The target is a thioesterase domain-containing protein from Mycobacteriales.

Target sequence: MLSESGPMSRPMQTTPGHLLGQMGFRDVLDTDDELIVEMDNRPDLTNTRGALQGGLVATLVDIAAGRLAGRHVGPGQDVTTADMNIHYLAPIVAGPARAVATIVRAGRRLIVTSVDVVDAGRDRLAARATLSFAVLDSR

Starting nanobody, numbered sequentially: QVQLQESGGGLVQAGGSLRLSCKASGILSDDFLITWYRQAPGKERELVALIVSEDKKHTVDSVKGRFTISRDNVQNTVYLEMNNLKPEDTAVYYCNAYDRGSGDFYWGQGTQVTVSS

Structure prediction before any mutation:
């Protein structure tokens, strides 16, 4: 298993602006056991009431947790999301949406993370999530 | 209930230094995320720096190299060391604590920093 799974066999001319790259994620804290990622509450990412779409909140959560979990595997290993439980507690209407991800447990086969999503412009806990990741050999 | 009090603001000439303090009335455990924000007149507040612990902290690009956030667990205080101050740093500086356990936020009243040219 190498870093160059199937995507490296294709030219990159067909995707000049990957959707996730257009969402404006920015790292605020990046350490071995805690990661904080933000995204702005832009009008093109919100519903008609100005709240960040819940699916995009889940995307932010999965990205933050998955990157953090991936720091806890060895060479030739990768992680894949096994489950996500997310509770939407309040809308994100001001932003930025700030995902605060921490390691709950980093086991050999299973990594559990916790993520809080805060509406930083309103000082409001907007979502709380727990995710588990399966540790896989990169095949 | 945590109460936060900022101090250390004031008037300083460009190129000068200030150290802001955010003292908490209660214990700030490692479950707290402590953030310094600033807000200039007519502007939205903006993130300046944040800290969980001495090895988990961040300073935004606009102040990187000039500002340093630190935490004193004995005094229950978070500091913002501000060096090489510029007129653009003029603002009211606020500390904020987010308690990951309860989901609650706490704010101080702010301290004014004014940098004259």
């Amino acid at each position: 298993m190498l870093s160059e799974s199937g995507p490296m066999s294709r030219p990159m001319q067909t995707t000049p602006g990957h959707l996730l790259g257009q969402m404006g994620f920015r790292d605020v804290l990046d350490t071995d056991d805690e990661l904080i990622v933000e995204m702005d509450n832009r009008p093109d990412l919100t519903n008609t009431r100005g709240a960040l779409q819940g699916g995009l909140v889940a995307t932010l959560v999965d990205i933050a947790a998955g990157r953090l979990a991936g720091r806890h595997v060895g060479p030739g290993q990768d992680v894949t999301t096994a489950d996500m439980n997310i509770h939407y507690l309040a809308p994100i209407v001001a932003g930025p949406a700030r995902a605060v991800a921490t390691i709950v447990r980093a086991g050999r086969r299973l990594i559990v993370t916790s993520v809080d999503v805060v509406d930083a412009g309103r000082d409001r806990l907007a979502a709380r999530a727990t995710l588990s990741f399966a540790v896989l050999d990169s095949r | 209930q945590v109460q936060l009090q900022e101090s250390g603001g004031g008037l300083v000439q460009a190129g000068g230094s200030l150290r802001l303090s955010c003292k908490a009335s209660g214990i700030l455990s490692d479950d707290f995320l402590i953030t310094w924000y600033r807000q200039a007149p007519g502007k939205e507040r903006e993130l300046v720096a944040l800290i969980v612990s001495e090895d988990k902290k961040h300073t935004v690009d606009s102040v990187k190299g000039r500002f340093t956030i630190s935490r004193d667990n004995v005094q229950n205080t978070v500091y913002l060391e501000m060096n090489n101050l510029k007129p653009e740093d003029t603002a009211v500086y606020y500390c904020n604590a987010y308690d990951r356990g309860s989901g609650d936020f706490y704010w101080g009243q702010g301290t004014q920093v004014t940098v004259s040219s």

All structures are computed, and whether a substitution strengthens, weakens or preserves binding is predicted rather than measured.

The L50I/F105L variant is predicted to bind the target far worse than the starting design, which serves as the template. In the template, CDR2 Leu50 packs against target Val28 and Ile36, and CDR3 Phe105 against target Val118, Asp123 and Arg124. Both substitutions reshape a packing side chain, but the candidate has no reliable pose to show which matters.

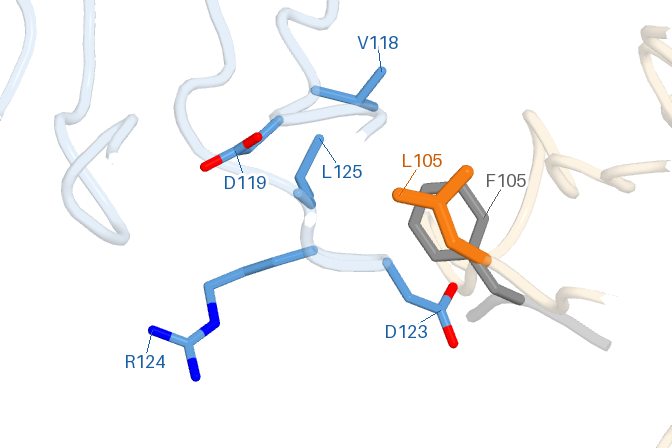
F105L near target Val118, Asp123 and Arg124, with the old side chain gray, the new one orange and target residues blue. Here and below, any dashes link polar atoms that lie close in one sampled model; the description keeps to bonds found in a majority of the models.

With K56S/Y98R, the modelled binder grips the target far worse. CDR2 Lys56 lies against target Leu29 and Thr31 and forms a salt bridge with Asp33, which serine cannot do. CDR3 Tyr98 hydrogen-bonds to target Asp116 and covers Val118. The candidate's placement is uncertain, and either loss could contribute.

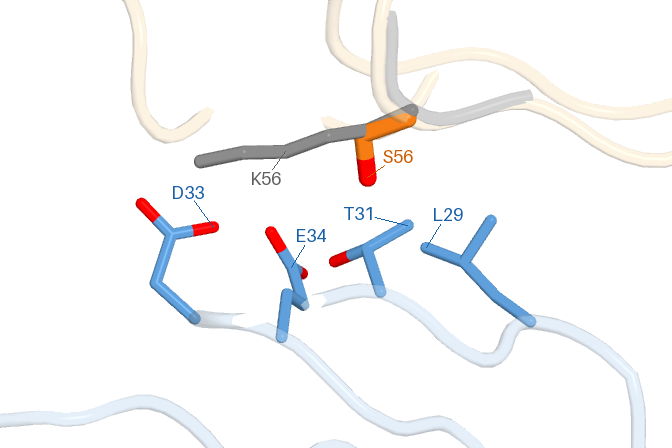
K56S overlaid on the template's pose, near target Leu29, Thr31 and Asp33.

For the L33F/Y98W variant, predicted binding is far weaker. Both side chains grow: CDR1 Leu33 normally touches target Ile36, and tryptophan lacks the hydroxyl that Tyr98 can offer target Asp116. No dependable arrangement emerges.

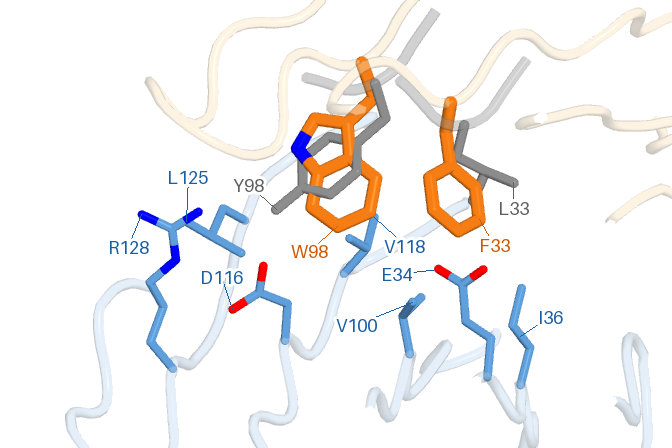
L33F and Y98W near target Ile36, Asp116 and Val118.

The binder bearing R100I is expected to stick far less well than the template. This CDR3 position keeps its backbone hydrogen bond to target Arg128, and binder Val52 gains packing on target Glu34. These contacts do not explain the decline, although losing a positive charge near an acidic surface might.

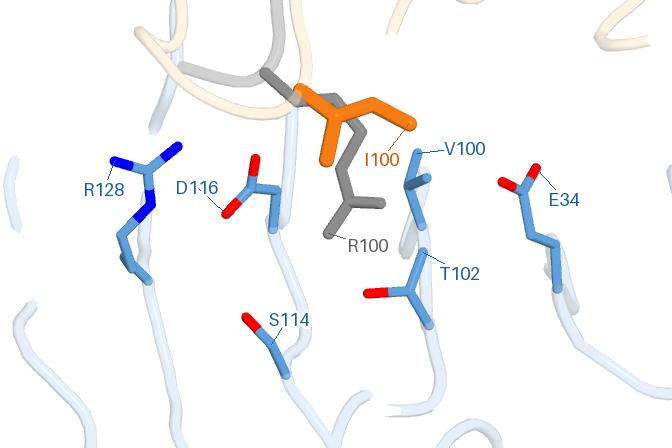
R100I near target Val100, Asp116 and Arg128.

With I34V, the binder is expected to bind about as before. Neither side chain at this CDR1 position makes lasting contact with the target, consistent with the neutral prediction. The template is unchanged.

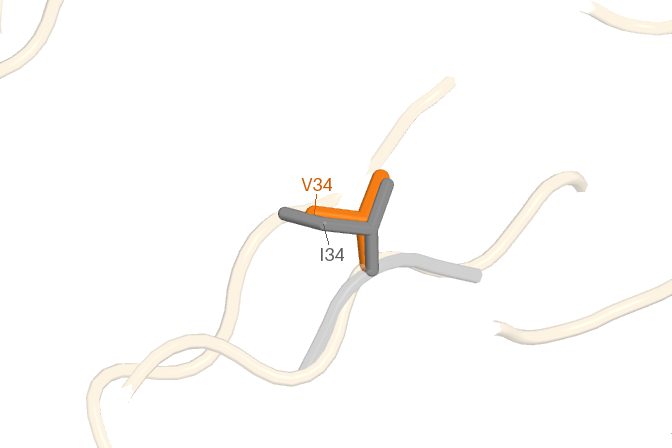
I34V, with no target residue close enough to draw.

Under V52T/H58Y, both in CDR2, predicted binding is better. Val52 only grazes target Glu34, whereas the similarly shaped threonine packs against it and adds a hydrogen bond. Tyr58 keeps the packing on target Val28 but loses histidine's hydrogen bond to its backbone.

Elsewhere, binder Glu54 now touches target Glu34, and binder Arg100 packs on target Val100 and forms a salt bridge with Asp116. Binder Lys56 loses its salt bridge to target Asp33. The benefit cannot be assigned to either substitution alone, and both enter the template.

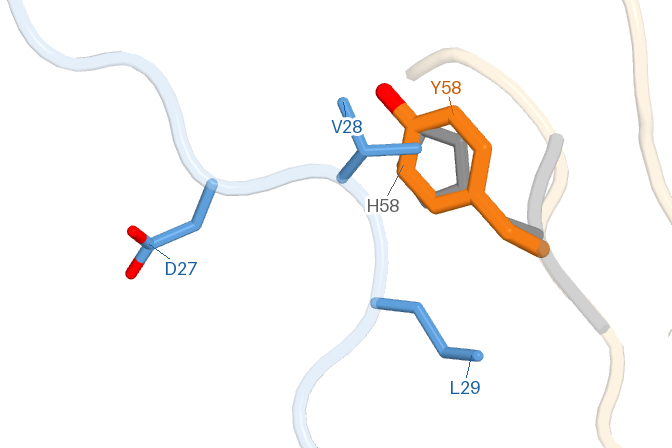
H58Y beside target Asp27, Val28 and Leu29.

The T52P/F105L variant is predicted to bind far worse. Proline cannot supply Thr52's hydrogen bond to target Glu34 and constrains the backbone, while leucine removes the ring lying on target Val118, Asp123 and Arg124. Without a credible pose, both explanations remain tentative.

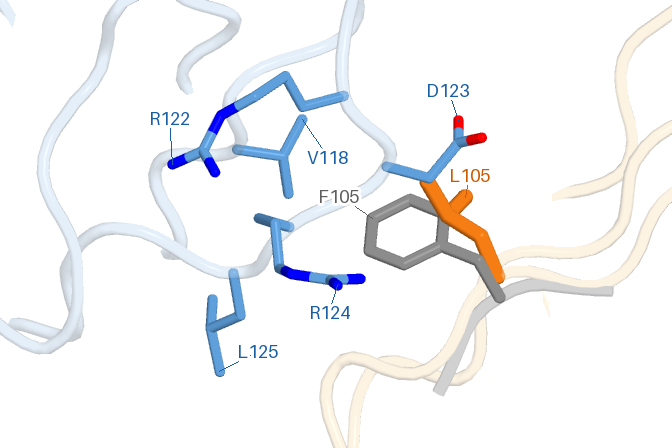
F105L overlaid on the template's pose, near target Val118, Asp123 and Arg124.

With Y58F/F105H, the computed grip is far weaker. Tyr58, which packs on target Val28, loses only its hydroxyl, while Phe105 becomes smaller and more polar. The complex is not modelled reliably, but keeping rings at both positions appears insufficient.

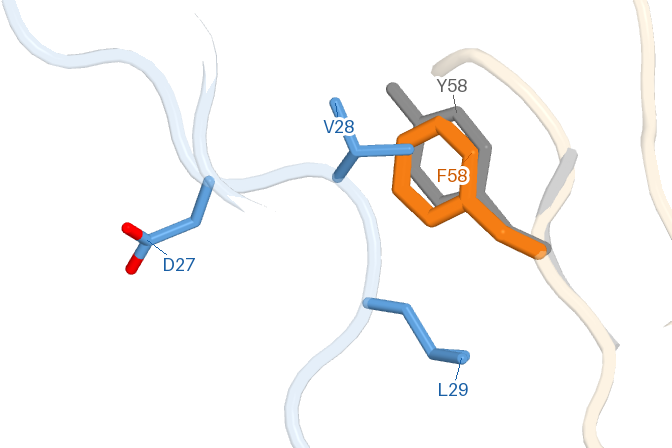
Y58F overlaid on the template's pose, beside target Val28 and Leu29.

For L33F alone, the modelled interface binds far worse. Phenylalanine keeps leucine's contact with target Ile36 and also reaches Val100, while binder Glu54 loses its packing on target Glu34. The bulkier ring may shift the neighboring CDR2, so added contact need not mean a better fit.

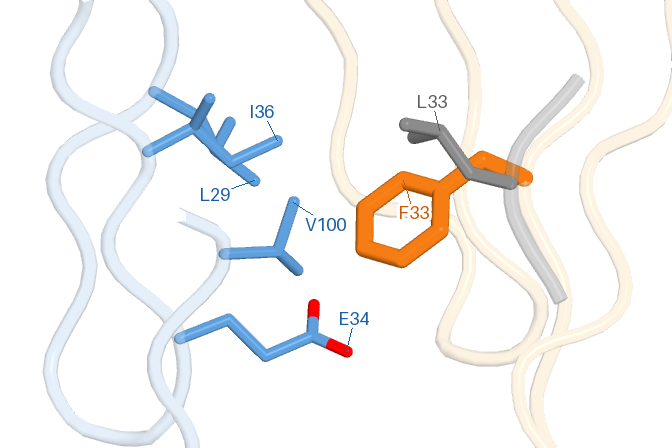
L33F near target Glu34, Ile36 and Val100.

The binder bearing K56N is predicted to stick better than the template. Lys56, already without its salt bridge, only packs on target Leu29 and Thr31. Asparagine keeps this packing and hydrogen-bonds to target Thr31, Asp33 and Glu34. Its short amide seems well matched to this acidic loop and the adjoining strand. K56N joins the template.

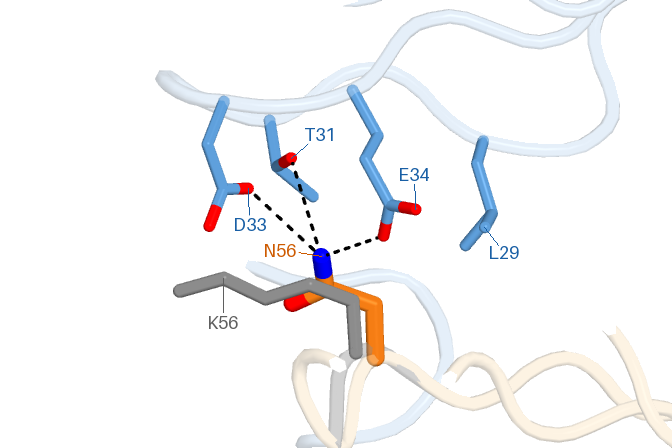
K56N among target Leu29, Thr31, Asp33 and Glu34.

With L50I/Y98V, the binder is expected to bind far less avidly. Leu50 now only brushes target Val28, whereas Tyr98 still engages target Asp116 and Val118. Valine has neither tyrosine's reach nor its hydroxyl, a plausible cause, although L50I is not excluded and the pose is unresolved.

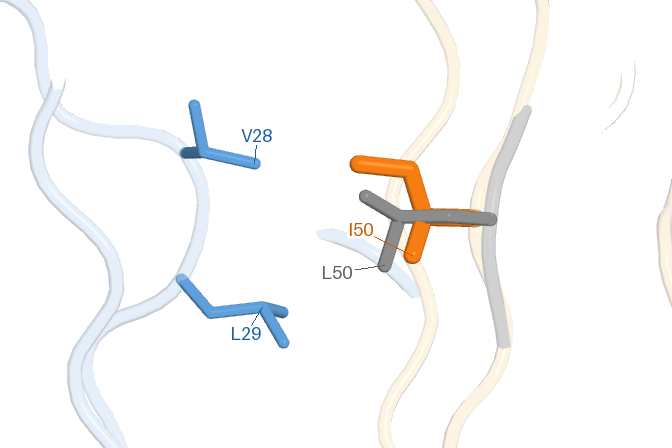
L50I overlaid on the template's pose, near target Val28 and Leu29.

Under Y58D/Y98R, computed binding is far worse, with no trustworthy placement. Aspartate replaces a ring resting on target Val28 and Leu29 with a charge poorly suited to them. Arginine could in principle pair with target Asp116, but may cover Val118 less well than Tyr98.

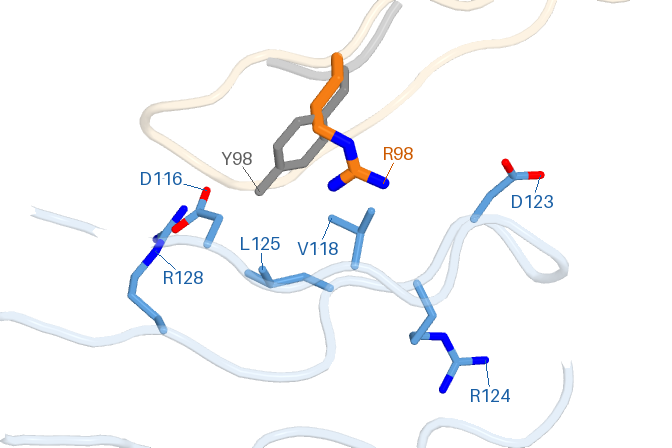
Y98R overlaid on the template's pose, near target Asp116, Val118 and Arg128.

The K57R/Y98I variant is predicted to bind far worse. CDR2 Lys57 has only marginal contact with target Leu29, and arginine preserves its charge. Suspicion therefore falls on isoleucine, which cannot reproduce Tyr98's hydrogen bond to target Asp116, though no firm pose supports this inference.

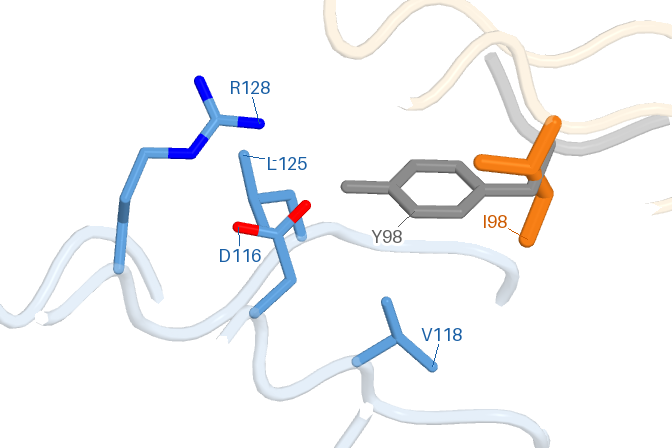
Y98I overlaid on the template's pose, near target Asp116 and Val118.

With L33I/Y98K, the modelled grip is again far weaker and the orientation uncertain. Leu33, now against target Val100, becomes branched nearer the backbone, and flexible lysine replaces the ring over target Val118. A charge complementary to target Asp116 does not rescue this pair.

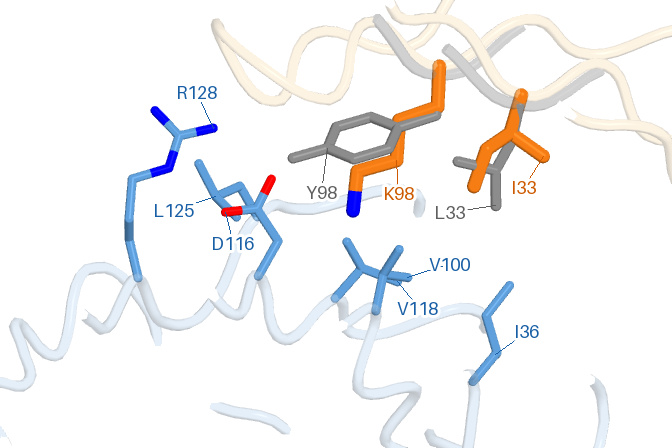
L33I and Y98K near target Val100, Asp116 and Val118.

For the T52S/K57Y variant, the interface is predicted to bind worse. Serine keeps the hydrogen bond to target Glu34 but loses threonine's packing, and Tyr57, like lysine, scarcely reaches target Leu29. Target Glu34 also loses its contacts with binder Glu54 and Asn56. It gains a salt bridge to binder Arg100 and no longer lies near the like charge of binder Asp31, but these changes apparently do not compensate. Threonine's methyl group may help seat CDR2.

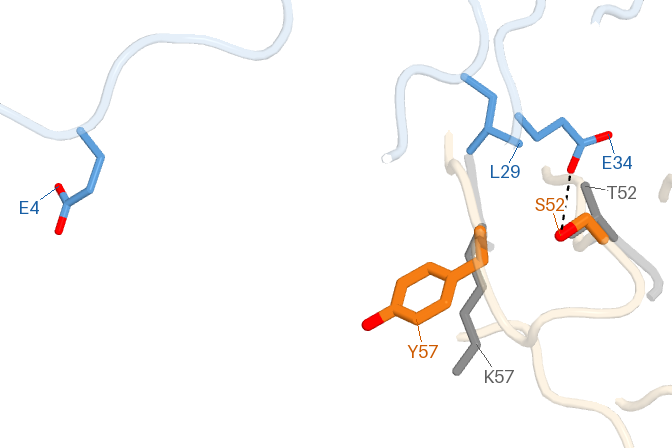
T52S and K57Y near target Leu29 and Glu34.

The binder bearing T52I/F105I is expected to stick far less well than the template. Isoleucine cannot hydrogen-bond to target Glu34 as Thr52 does, and lacks the flat face Phe105 presents to target Val118, Asp123 and Arg124. No convincing pose separates these effects.

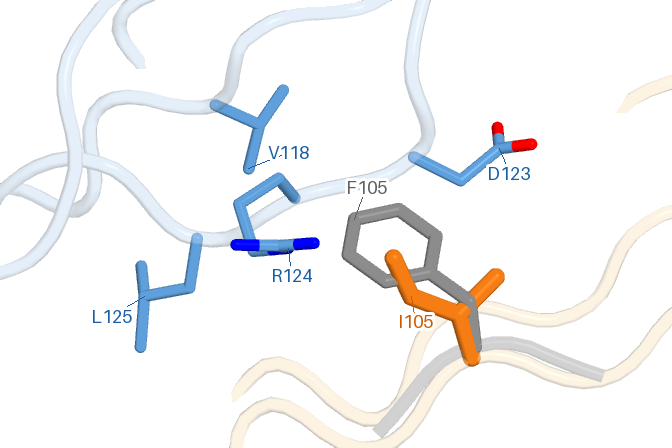
F105I overlaid on the template's pose, near target Val118, Asp123 and Arg124.

With E54L/N96I, the binder is predicted to bind more avidly. CDR2 Glu54 packs on target Glu34 but holds a negative charge near Asp33, whereas leucine packs on both, presumably relieving repulsion. In CDR3, Asn96 hardly reaches target Asp123, while isoleucine packs against it. The contributions are not separated, and both substitutions are retained.

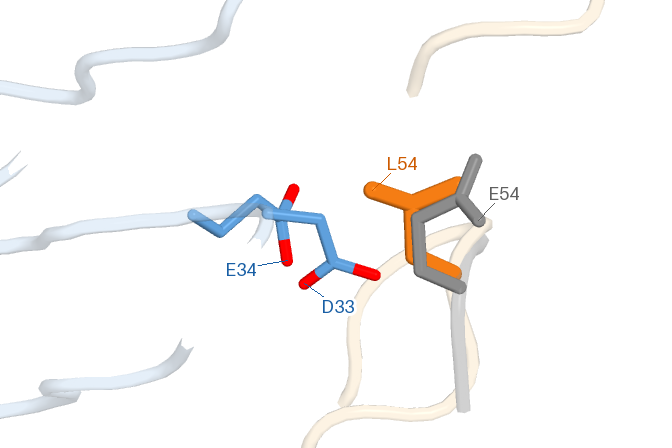
E54L beside target Asp33 and Glu34.

This candidate is the best overall. It carries V52T, E54L, K56N, H58Y and N96I, has a confidently modelled interface, and is predicted to bind far better than the starting design.

Final sequence: QVQLQESGGGLVQAGGSLRLSCKASGILSDDFLITWYRQAPGKERELVALITSLDNKYTVDSVKGRFTISRDNVQNTVYLEMNNLKPEDTAVYYCIAYDRGSGDFYWGQGTQVTVSS

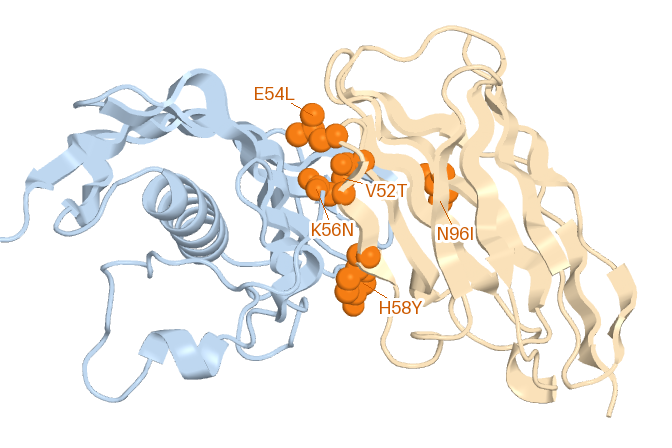
The final complex, with the target pale blue, the binder pale orange and side chains that differ from the start as orange spheres.

The predictions favor a binder that meets target Thr31, Asp33 and Glu34 with neutral CDR2 side chains: threonine at 52 for both packing and hydrogen bonding, a short amide at 56, and leucine rather than an acid at 54. Binder Leu50 and Tyr58 cover the hydrophobic strand residues Val28 and Leu29 of the target.

In CDR3, the predictions favor Tyr98, which covers target Val118 and hydrogen-bonds to Asp116 and Arg128, and Phe105 over target Val118, Asp123 and Arg124. Every candidate replacing either ring is predicted to fare far worse, though always with a second substitution. Binder Ile96 adds packing on target Asp123. Binder Arg100 ends up paired with target Asp116 and hydrogen-bonded to Thr102 and Ser114. In the framework, whose contacts go untested, Tyr37 hydrogen-bonds to target Arg98, and Arg45 engages target Asp123 and the Ala120 backbone.

The clearest changes to avoid, each predicted to be strongly unfavorable by itself, are phenylalanine at binder position 33 and isoleucine in place of Arg100.